# Side-chain swaps in a minibinder for a mycobacterial secretion protein

A lone tyrosine sits amid polar side chains on the helical face of our target, a secretion protein from Mycobacteriaceae. The starting design is a 65-residue minibinder that lays two helices against this face. Every structure here is computed, and each verdict on binding comes from assessing those models, with nothing measured.

Target sequence: MSGVIHYATPQIAEAAEQIAQAATQTEQNHQHSLQTVNANADNFGGRGSDAFQHVIATLNQQYAQSKETIARAGIVLTHCNDGMTDADGTSAAQY

Starting binder, our first baseline: MKEEIKELFKEALKKDLKAIEELGPDEKMKKNLKEENKGTVKQFGKILGYSPDADPDEIIKAILA

Co-folded model of the target and the binder:
């Protein structure tokens, strides 16, 4: 059960689901872009061309950065959730 | 905290659009992929506080501004 996050509010739980959906949509866009470029390899000079290999590497790199950024949003959300979970008592503890 | 999450989604969207723009000179292929990217824009828009009915092109314009 170590992977389950206990969300403090319905709003945080909804944001977590939306972040997961955004990651799924980004992965689908990445795969479709690869399929599209592969289907049009002749436009770049063929699969063995430097231009084709550069486009594939660029797609992989940029989408990897996008997926990482979305994952960071998920980490930020868990920190926000931890802060809200503490809200009932933690303000007094700061004094 | 909401602002930090919003900034991360703006960053992610910019990277998705940059990936499409770096595909080279084939404008038809880029246009098709930009249309498919609008689903992602709508999803990011919900998190950024846009209406479900908001025009994806307006969301992109606001994010890139």
């Amino acid at each position: 059960m170590s992977g389950v996050i206990h969300y403090a509010t319905p709003q945080i739980a909804e944001a977590a689901e939306q972040i997961a959906q955004a990651a799924t949509q980004t992965e689908q866009n990445h795969q479709h872009s690869l399929q599209t470029v592969n289907a049009n390899a002749d436009n770049f000079g063929g699969r063995g061309s430097d231009a084709f290999q550069h486009v594939i590497a660029t797609l992989n790199q940029q989408y990897a950065q996008s997926k990482e950024t979305i994952a960071r949003a998920g980490i930020v959300l868990t920190h926000c959730n931890d802060g809200m979970t503490d809200a009932d008592g933690t303000s007094a503890a700061q004094y | 905290m909401k602002e930090e999450i919003k900034e991360l989604f703006k960053e992610a969207l910019k990277k998705d659009l940059k990936a499409i723009e770096e595909l080279g000179p084939d404008e038809k292929m880029k246009k098709n992929l930009k249309e498919e990217n609008k689903g992602t824009v709508k999803q990011f828009g919900k998190i950024l506080g846009y209406s479900p009915d908001a025009d994806p092109d307006e969301i992109i314009k606001a994010i890139l501004a």

## M1Y/F9D/A19R/E22D

What do four swaps in the binder's first half do?

Prediction: The variant is expected to be a weaker binder. It cannot be placed reliably on the target. Binder Phe9 normally nestles against target Ile19, Ala22, Ile70 and Ala73, a greasy patch that probably disfavors charged aspartate, although the other swaps may contribute.

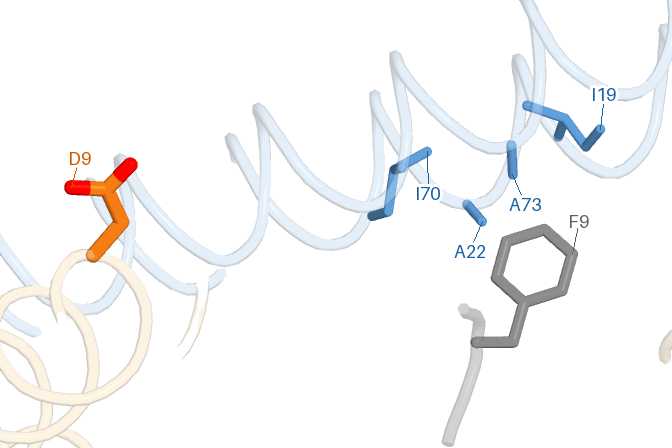
F9D, overlaid on the earlier pose, with the old side chain gray, the new one orange, and target Ile19, Ala22, Ile70 and Ala73 blue. Only one of the repeated predictions is pictured each time, with dashes for its possible hydrogen bonds; the description keeps to bonds found in a majority of the models.

## M1S

Does the binder's first residue matter?

Prediction: Serine is predicted to weaken binding. Binder Met1, in the opening loop, rests against target Cys80, whereas the variant has no dependable placement. Losing that nonpolar contact is one possible cause.

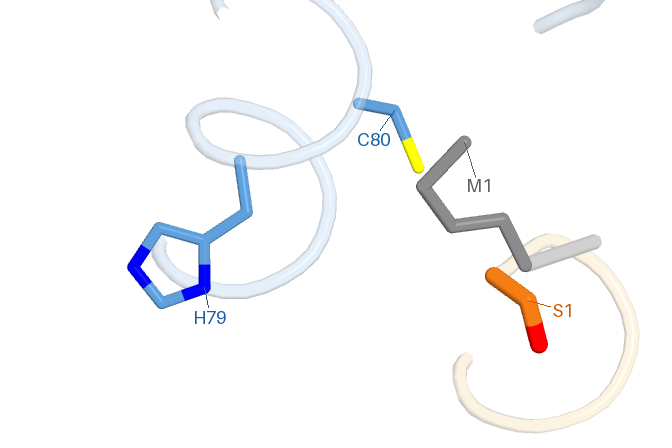
M1S beside target His79 and Cys80.

## K2L/A12I/D16R/F44Y

What if both helices change together?

Prediction: This variant is expected to be a much stronger binder and becomes the baseline. Binder Asp16 hydrogen-bonds to target Ser66; the longer Arg16 also bonds to target Asn29 and Gln62, staying against Tyr63. Binder Ile12 trades alanine's backbone bond to target Ser66 for packing there, still touching Thr69 and Ile70.

Binder Tyr44 keeps phenylalanine's contact with target Ala22 and adds a hydrogen bond to Thr26, while binder Leu2 only grazes target Ala15. Better reach into the polar center plausibly helps, but no swap can take sole credit.

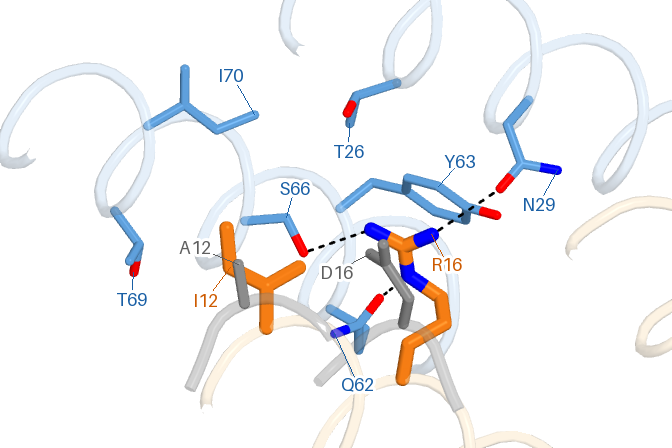
D16R and A12I with target Thr26, Asn29, Gln62, Tyr63, Ser66, Thr69 and Ile70.

## Q43Y

How does a ring fare at position 43 in the binder's second helix?

Prediction: The swap is predicted to be deleterious. Like glutamine, tyrosine hydrogen-bonds to target Gln18 and Gln21, so local contacts explain little. Elsewhere, binder Phe9 loses target Ala73 and binder Glu36 loses its backbone bond to target Asn29, suggesting that the bulk shifts the fit.

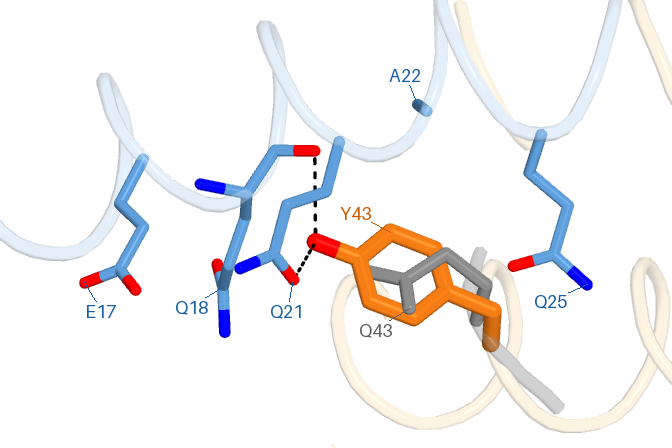
Q43Y among target Glu17, Gln18, Gln21, Ala22 and Gln25.

## E4I/M29F/G39Q/I47F

What comes of a set that adds two phenylalanines?

Prediction: It is predicted to impair binding severely. In the baseline, binder Glu4 meets target Val76, binder Met29 meets target Val37 and Phe44, and binder Ile47 meets target Gln18. Rigid rings may crowd the interface, but without a trustworthy model the cause stays open.

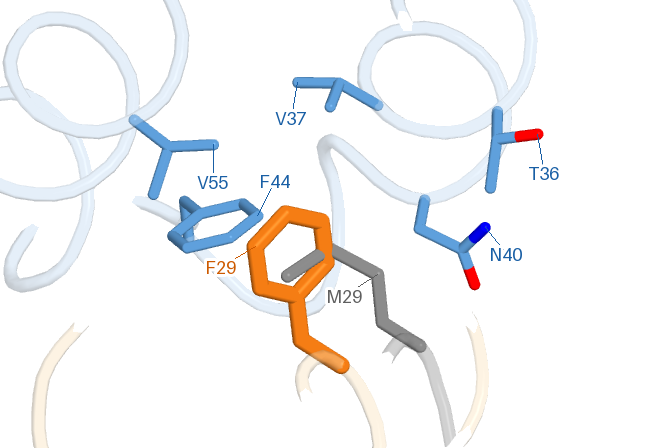
M29F near target Thr36, Val37, Asn40, Phe44 and Val55.

## E4L/E36T/Y44M

What happens when two glutamates and a tyrosine are replaced?

Prediction: The variant underperforms badly in silico, with no reliable docking. It gives up binder Glu36, which hydrogen-bonds to target Asn29, Ser33 and Thr36, and binder Tyr44, which bonds to target Thr26. Short threonine and nonpolar methionine probably cannot reproduce that network.

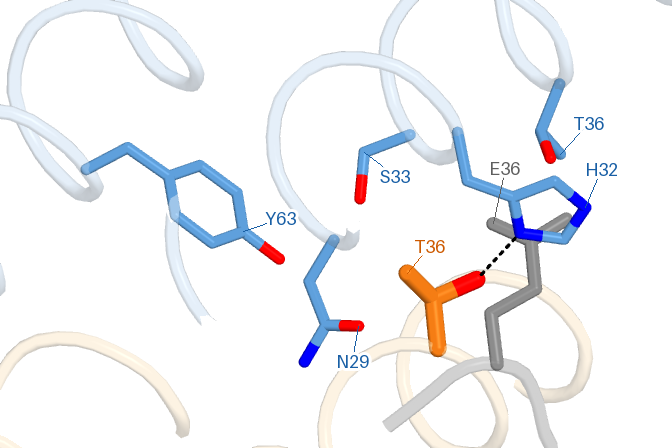
E36T with target Asn29, His32, Ser33, Thr36 and Tyr63.

## L8Y/R16N/Y44M/I47M

How do new side chains at these four contact positions compare?

Prediction: Together they are predicted to weaken binding. Of arginine's partners, binder Asn16 keeps only target Ser66, and binder Met44 loses the bond to target Thr26. Binder Tyr8 retains leucine's contacts and Met47 adds target Ala15, so the thinner polar network is the likelier cause.

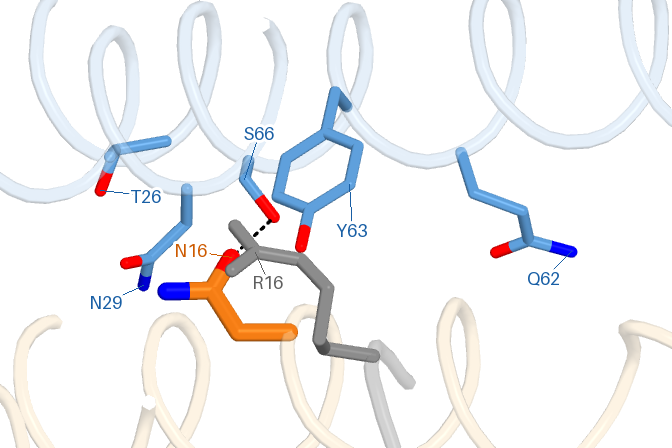
R16N facing target Thr26, Asn29, Gln62, Tyr63 and Ser66.

## R16I/E36L/N37Q

What if two charged residues turn hydrophobic and an amide lengthens?

Prediction: The combination is predicted to be deleterious. Binder Ile16 and Leu36 still touch target Tyr63 and His32, respectively, but their predecessors' hydrogen bonds vanish. Binder Gln37 gains bonds to target Asn29 and Tyr63, apparently too little compensation.

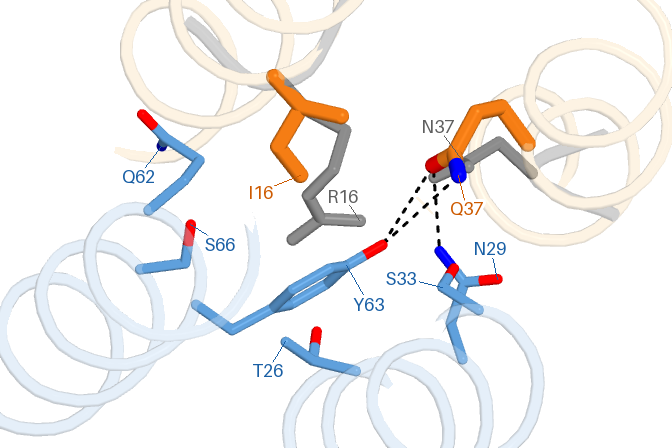
R16I and N37Q with target Thr26, Asn29, Ser33, Gln62, Tyr63 and Ser66.

## M1I/D26N/M29W

How do swaps at the binder's tip and around its connecting loop play out?

Prediction: A weaker binder is expected. Binder Asn26 loses aspartate's hydrogen bond to target Asn43, and binder Ile1 leaves target Ile12 and Cys80 for Ala15. Binder Trp29 reaches target Val55, yet binder Arg16 loses its bond to target Ser66, perhaps because the large ring nudges the helices.

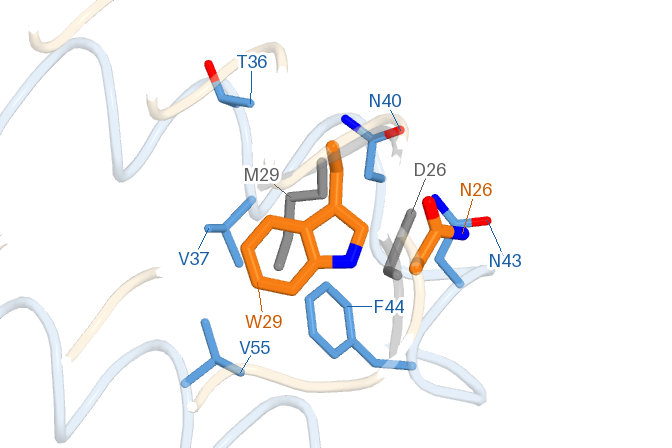
M29W and D26N near target Thr36, Val37, Asn40, Asn43, Phe44 and Val55.

## T40D

What does a negative charge do at position 40 in the binder's second helix?

Prediction: It is predicted to strengthen binding, and the swap joins the baseline. Binder Thr40 hydrogen-bonds to target Asn29; Asp40 bonds to both target Asn29 and Gln25. A carboxylate suits these amide donors, which likely outweighs binder Arg16 and Glu36 losing their bonds to target Asn29. Binder Arg16 also gains a bond to target Tyr63.

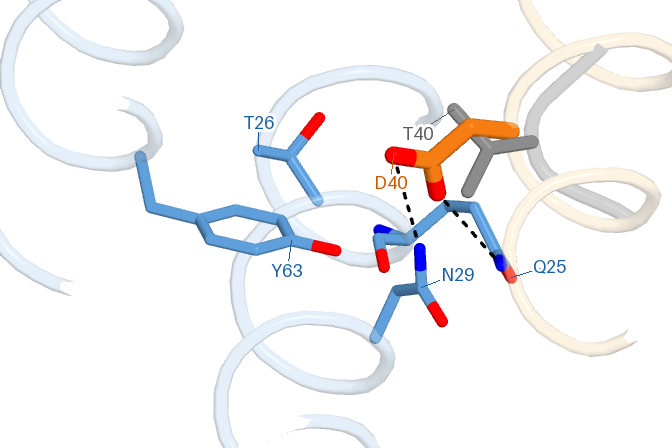
T40D beside target Gln25, Thr26, Asn29 and Tyr63.

## K15S/E36P/I47V

What is the effect of three smaller side chains?

Prediction: The variant underperforms in silico. Binder Pro36 stays against target His32 but lacks glutamate's bond to target Thr36. Binder Val47 keeps target Gln18 and loses Ile19, while binder position 15 remains peripheral. Hydrogen bonds to target Gln21, Gln25 and Asn43 also disappear, hinting at a wider shift.

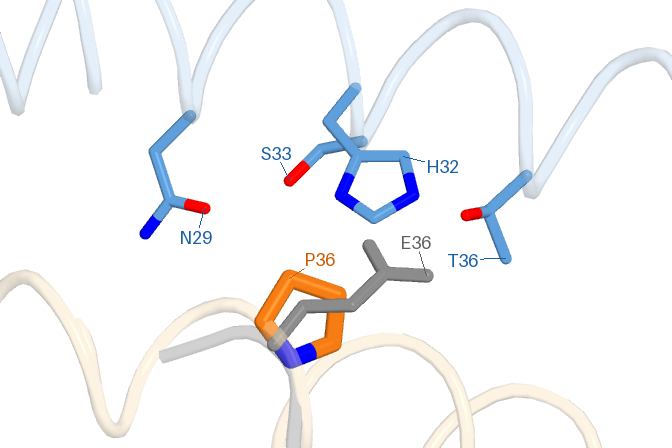
E36P with target Asn29, His32, Ser33 and Thr36.

## I5W/L8N/M29H/Q43T

What if several packing residues change size or polarity?

Prediction: This is expected to be a much weaker binder. Binder Ile5 contacts target Ile19, Ala73, Val76 and Leu77, of which tryptophan keeps only Ala73. Binder Asn8 loses all of leucine's steady contacts, Thr43 loses glutamine's hydrogen bonds, and His29 lets go of target Asn40. Disrupted hydrophobic packing probably explains much of the drop.

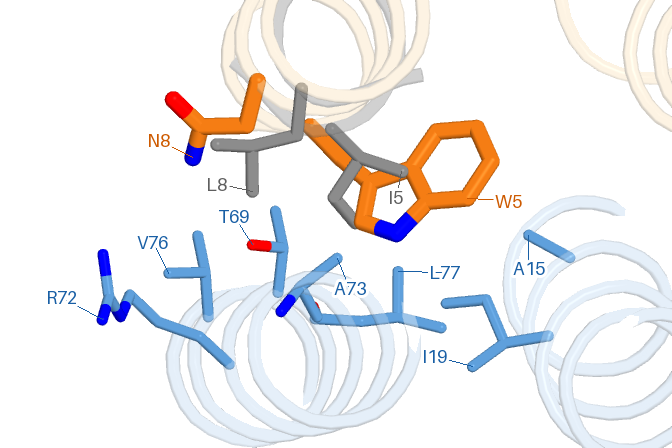
I5W and L8N among target Ala15, Ile19, Thr69, Arg72, Ala73, Val76 and Leu77.

## M1S/L23I/E36P

How does the proline fare in different company?

Prediction: These swaps are predicted to impair binding. The bond to target Thr36 is again missing. Binder Ile23 keeps target Val55 but drops leucine's contact with Thr58, and binder Ser1 merely brushes target Val76 and Cys80. Any of these could contribute.

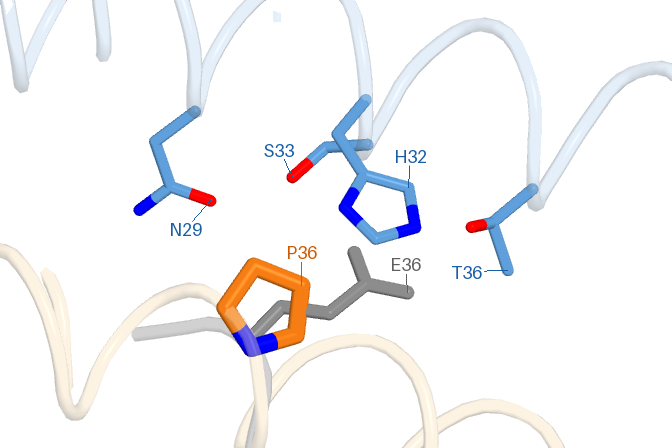
E36P beside target Asn29, His32, Ser33 and Thr36.

## E36P

And what does proline do alone?

Prediction: It is predicted to be deleterious. Binder Pro36 gains a backbone bond to target Asn29 but forfeits the bond to Thr36. Binder Arg16 and Asp26 also lose bonds to target Gln62 and Asn43, respectively. Proline lacks the backbone hydrogen that helices rely on, so distortion may spread the damage.

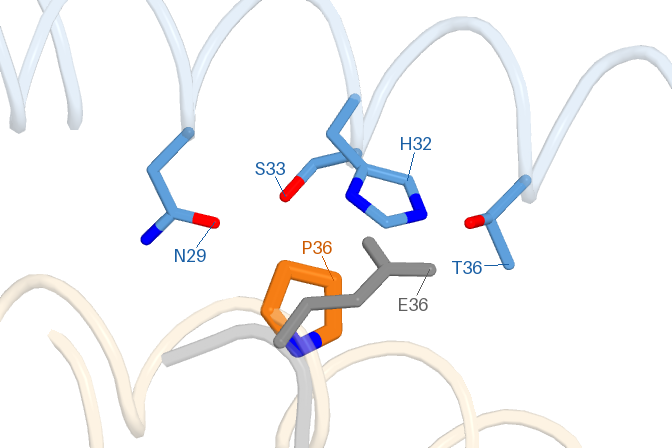
E36P facing target Asn29, His32, Ser33 and Thr36.

## M1S/N32Q/I47V

What if two side chains shrink and another grows?

Prediction: The set is predicted to improve binding and becomes the baseline. Binder Gln32 settles against target Thr36, which the shorter asparagine only skims, and binder Asn37 gains a bond to target Asn29. Binder Ser1 and Val47 shed packing with target Cys80 and Ile19, respectively. Both also appear in variants that underperform, making N32Q the likeliest contributor, though it is never tested alone.

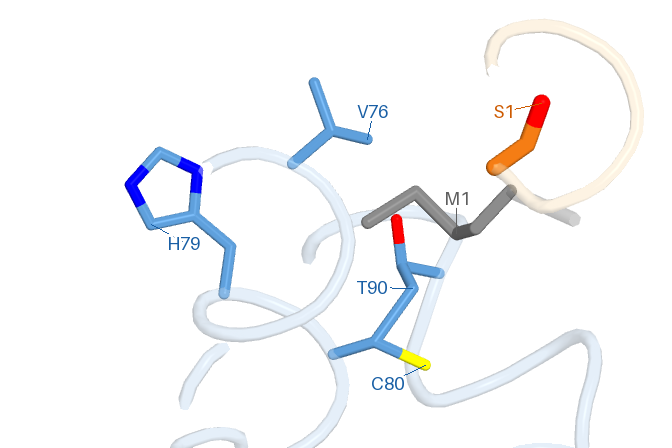
M1S near target Val76, His79, Cys80 and Thr90.

## F9M/R16E/D26Y/M29H

What follows from a charge reversal and three other swaps?

Prediction: They are predicted to weaken binding sharply, and no credible arrangement emerges. Binder Arg16 bonds to target Gln62, Tyr63 and Ser66 in the baseline, and glutamate cannot donate hydrogen bonds as arginine does. The contacts of binder Phe9, Asp26 and Met29 are also at stake, so the cause cannot be pinned down.

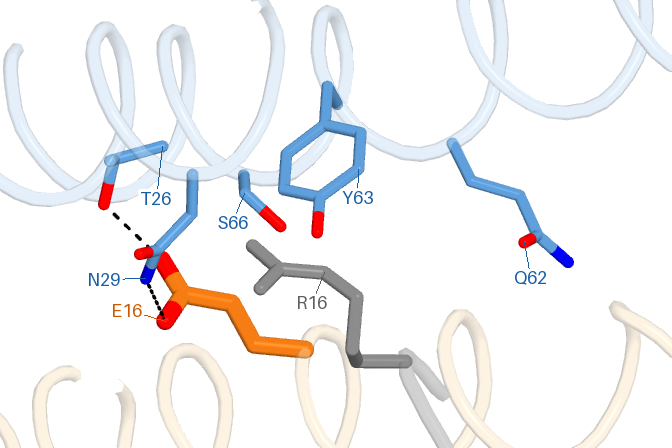
R16E with target Thr26, Asn29, Gln62, Tyr63 and Ser66.

## What this target wants from a binder

The best design carries M1S/K2L/A12I/D16R/N32Q/T40D/F44Y/I47V and is expected to be a much stronger binder than the start.

Final sequence: SLEEIKELFKEILKKRLKAIEELGPDEKMKKQLKEENKGDVKQYGKVLGYSPDADPDEIIKAILA

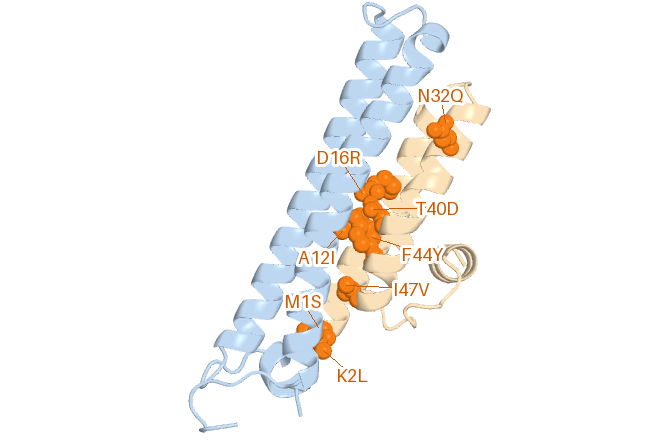
The final complex, with the target pale blue, the binder pale orange and side chains that differ from the start as orange spheres.

The predictions favor hydrophobic side chains along the binder's first helix, where Ile5, Leu8, Phe9 and Ile12 cover the patch around target Ile19, Ile70 and Ala73. At the other end, they favor flexible binder Met29 against target Val37 and Phe44, with binder Asp26 bonding to target Asn43.

In between, they favor hydrogen bonding with enough reach: binder Arg16 to target Gln62, Tyr63 and Ser66, binder Asp40 to target Gln25 and Asn29, binder Tyr44 to target Thr26, and binder Glu36 to target Thr36. Glutamine appears to suit binder positions 32 and 43. Among the gains, only T40D is isolated.

Single swaps argue against proline at binder position 36 and tyrosine at 43, while serine at 1 seems to depend on context. Grouped swaps suggest, less firmly, avoiding polar or oversized residues on the hydrophobic patch, rings at binder position 29, and any side chain that strips hydrogen bonds from the polar center.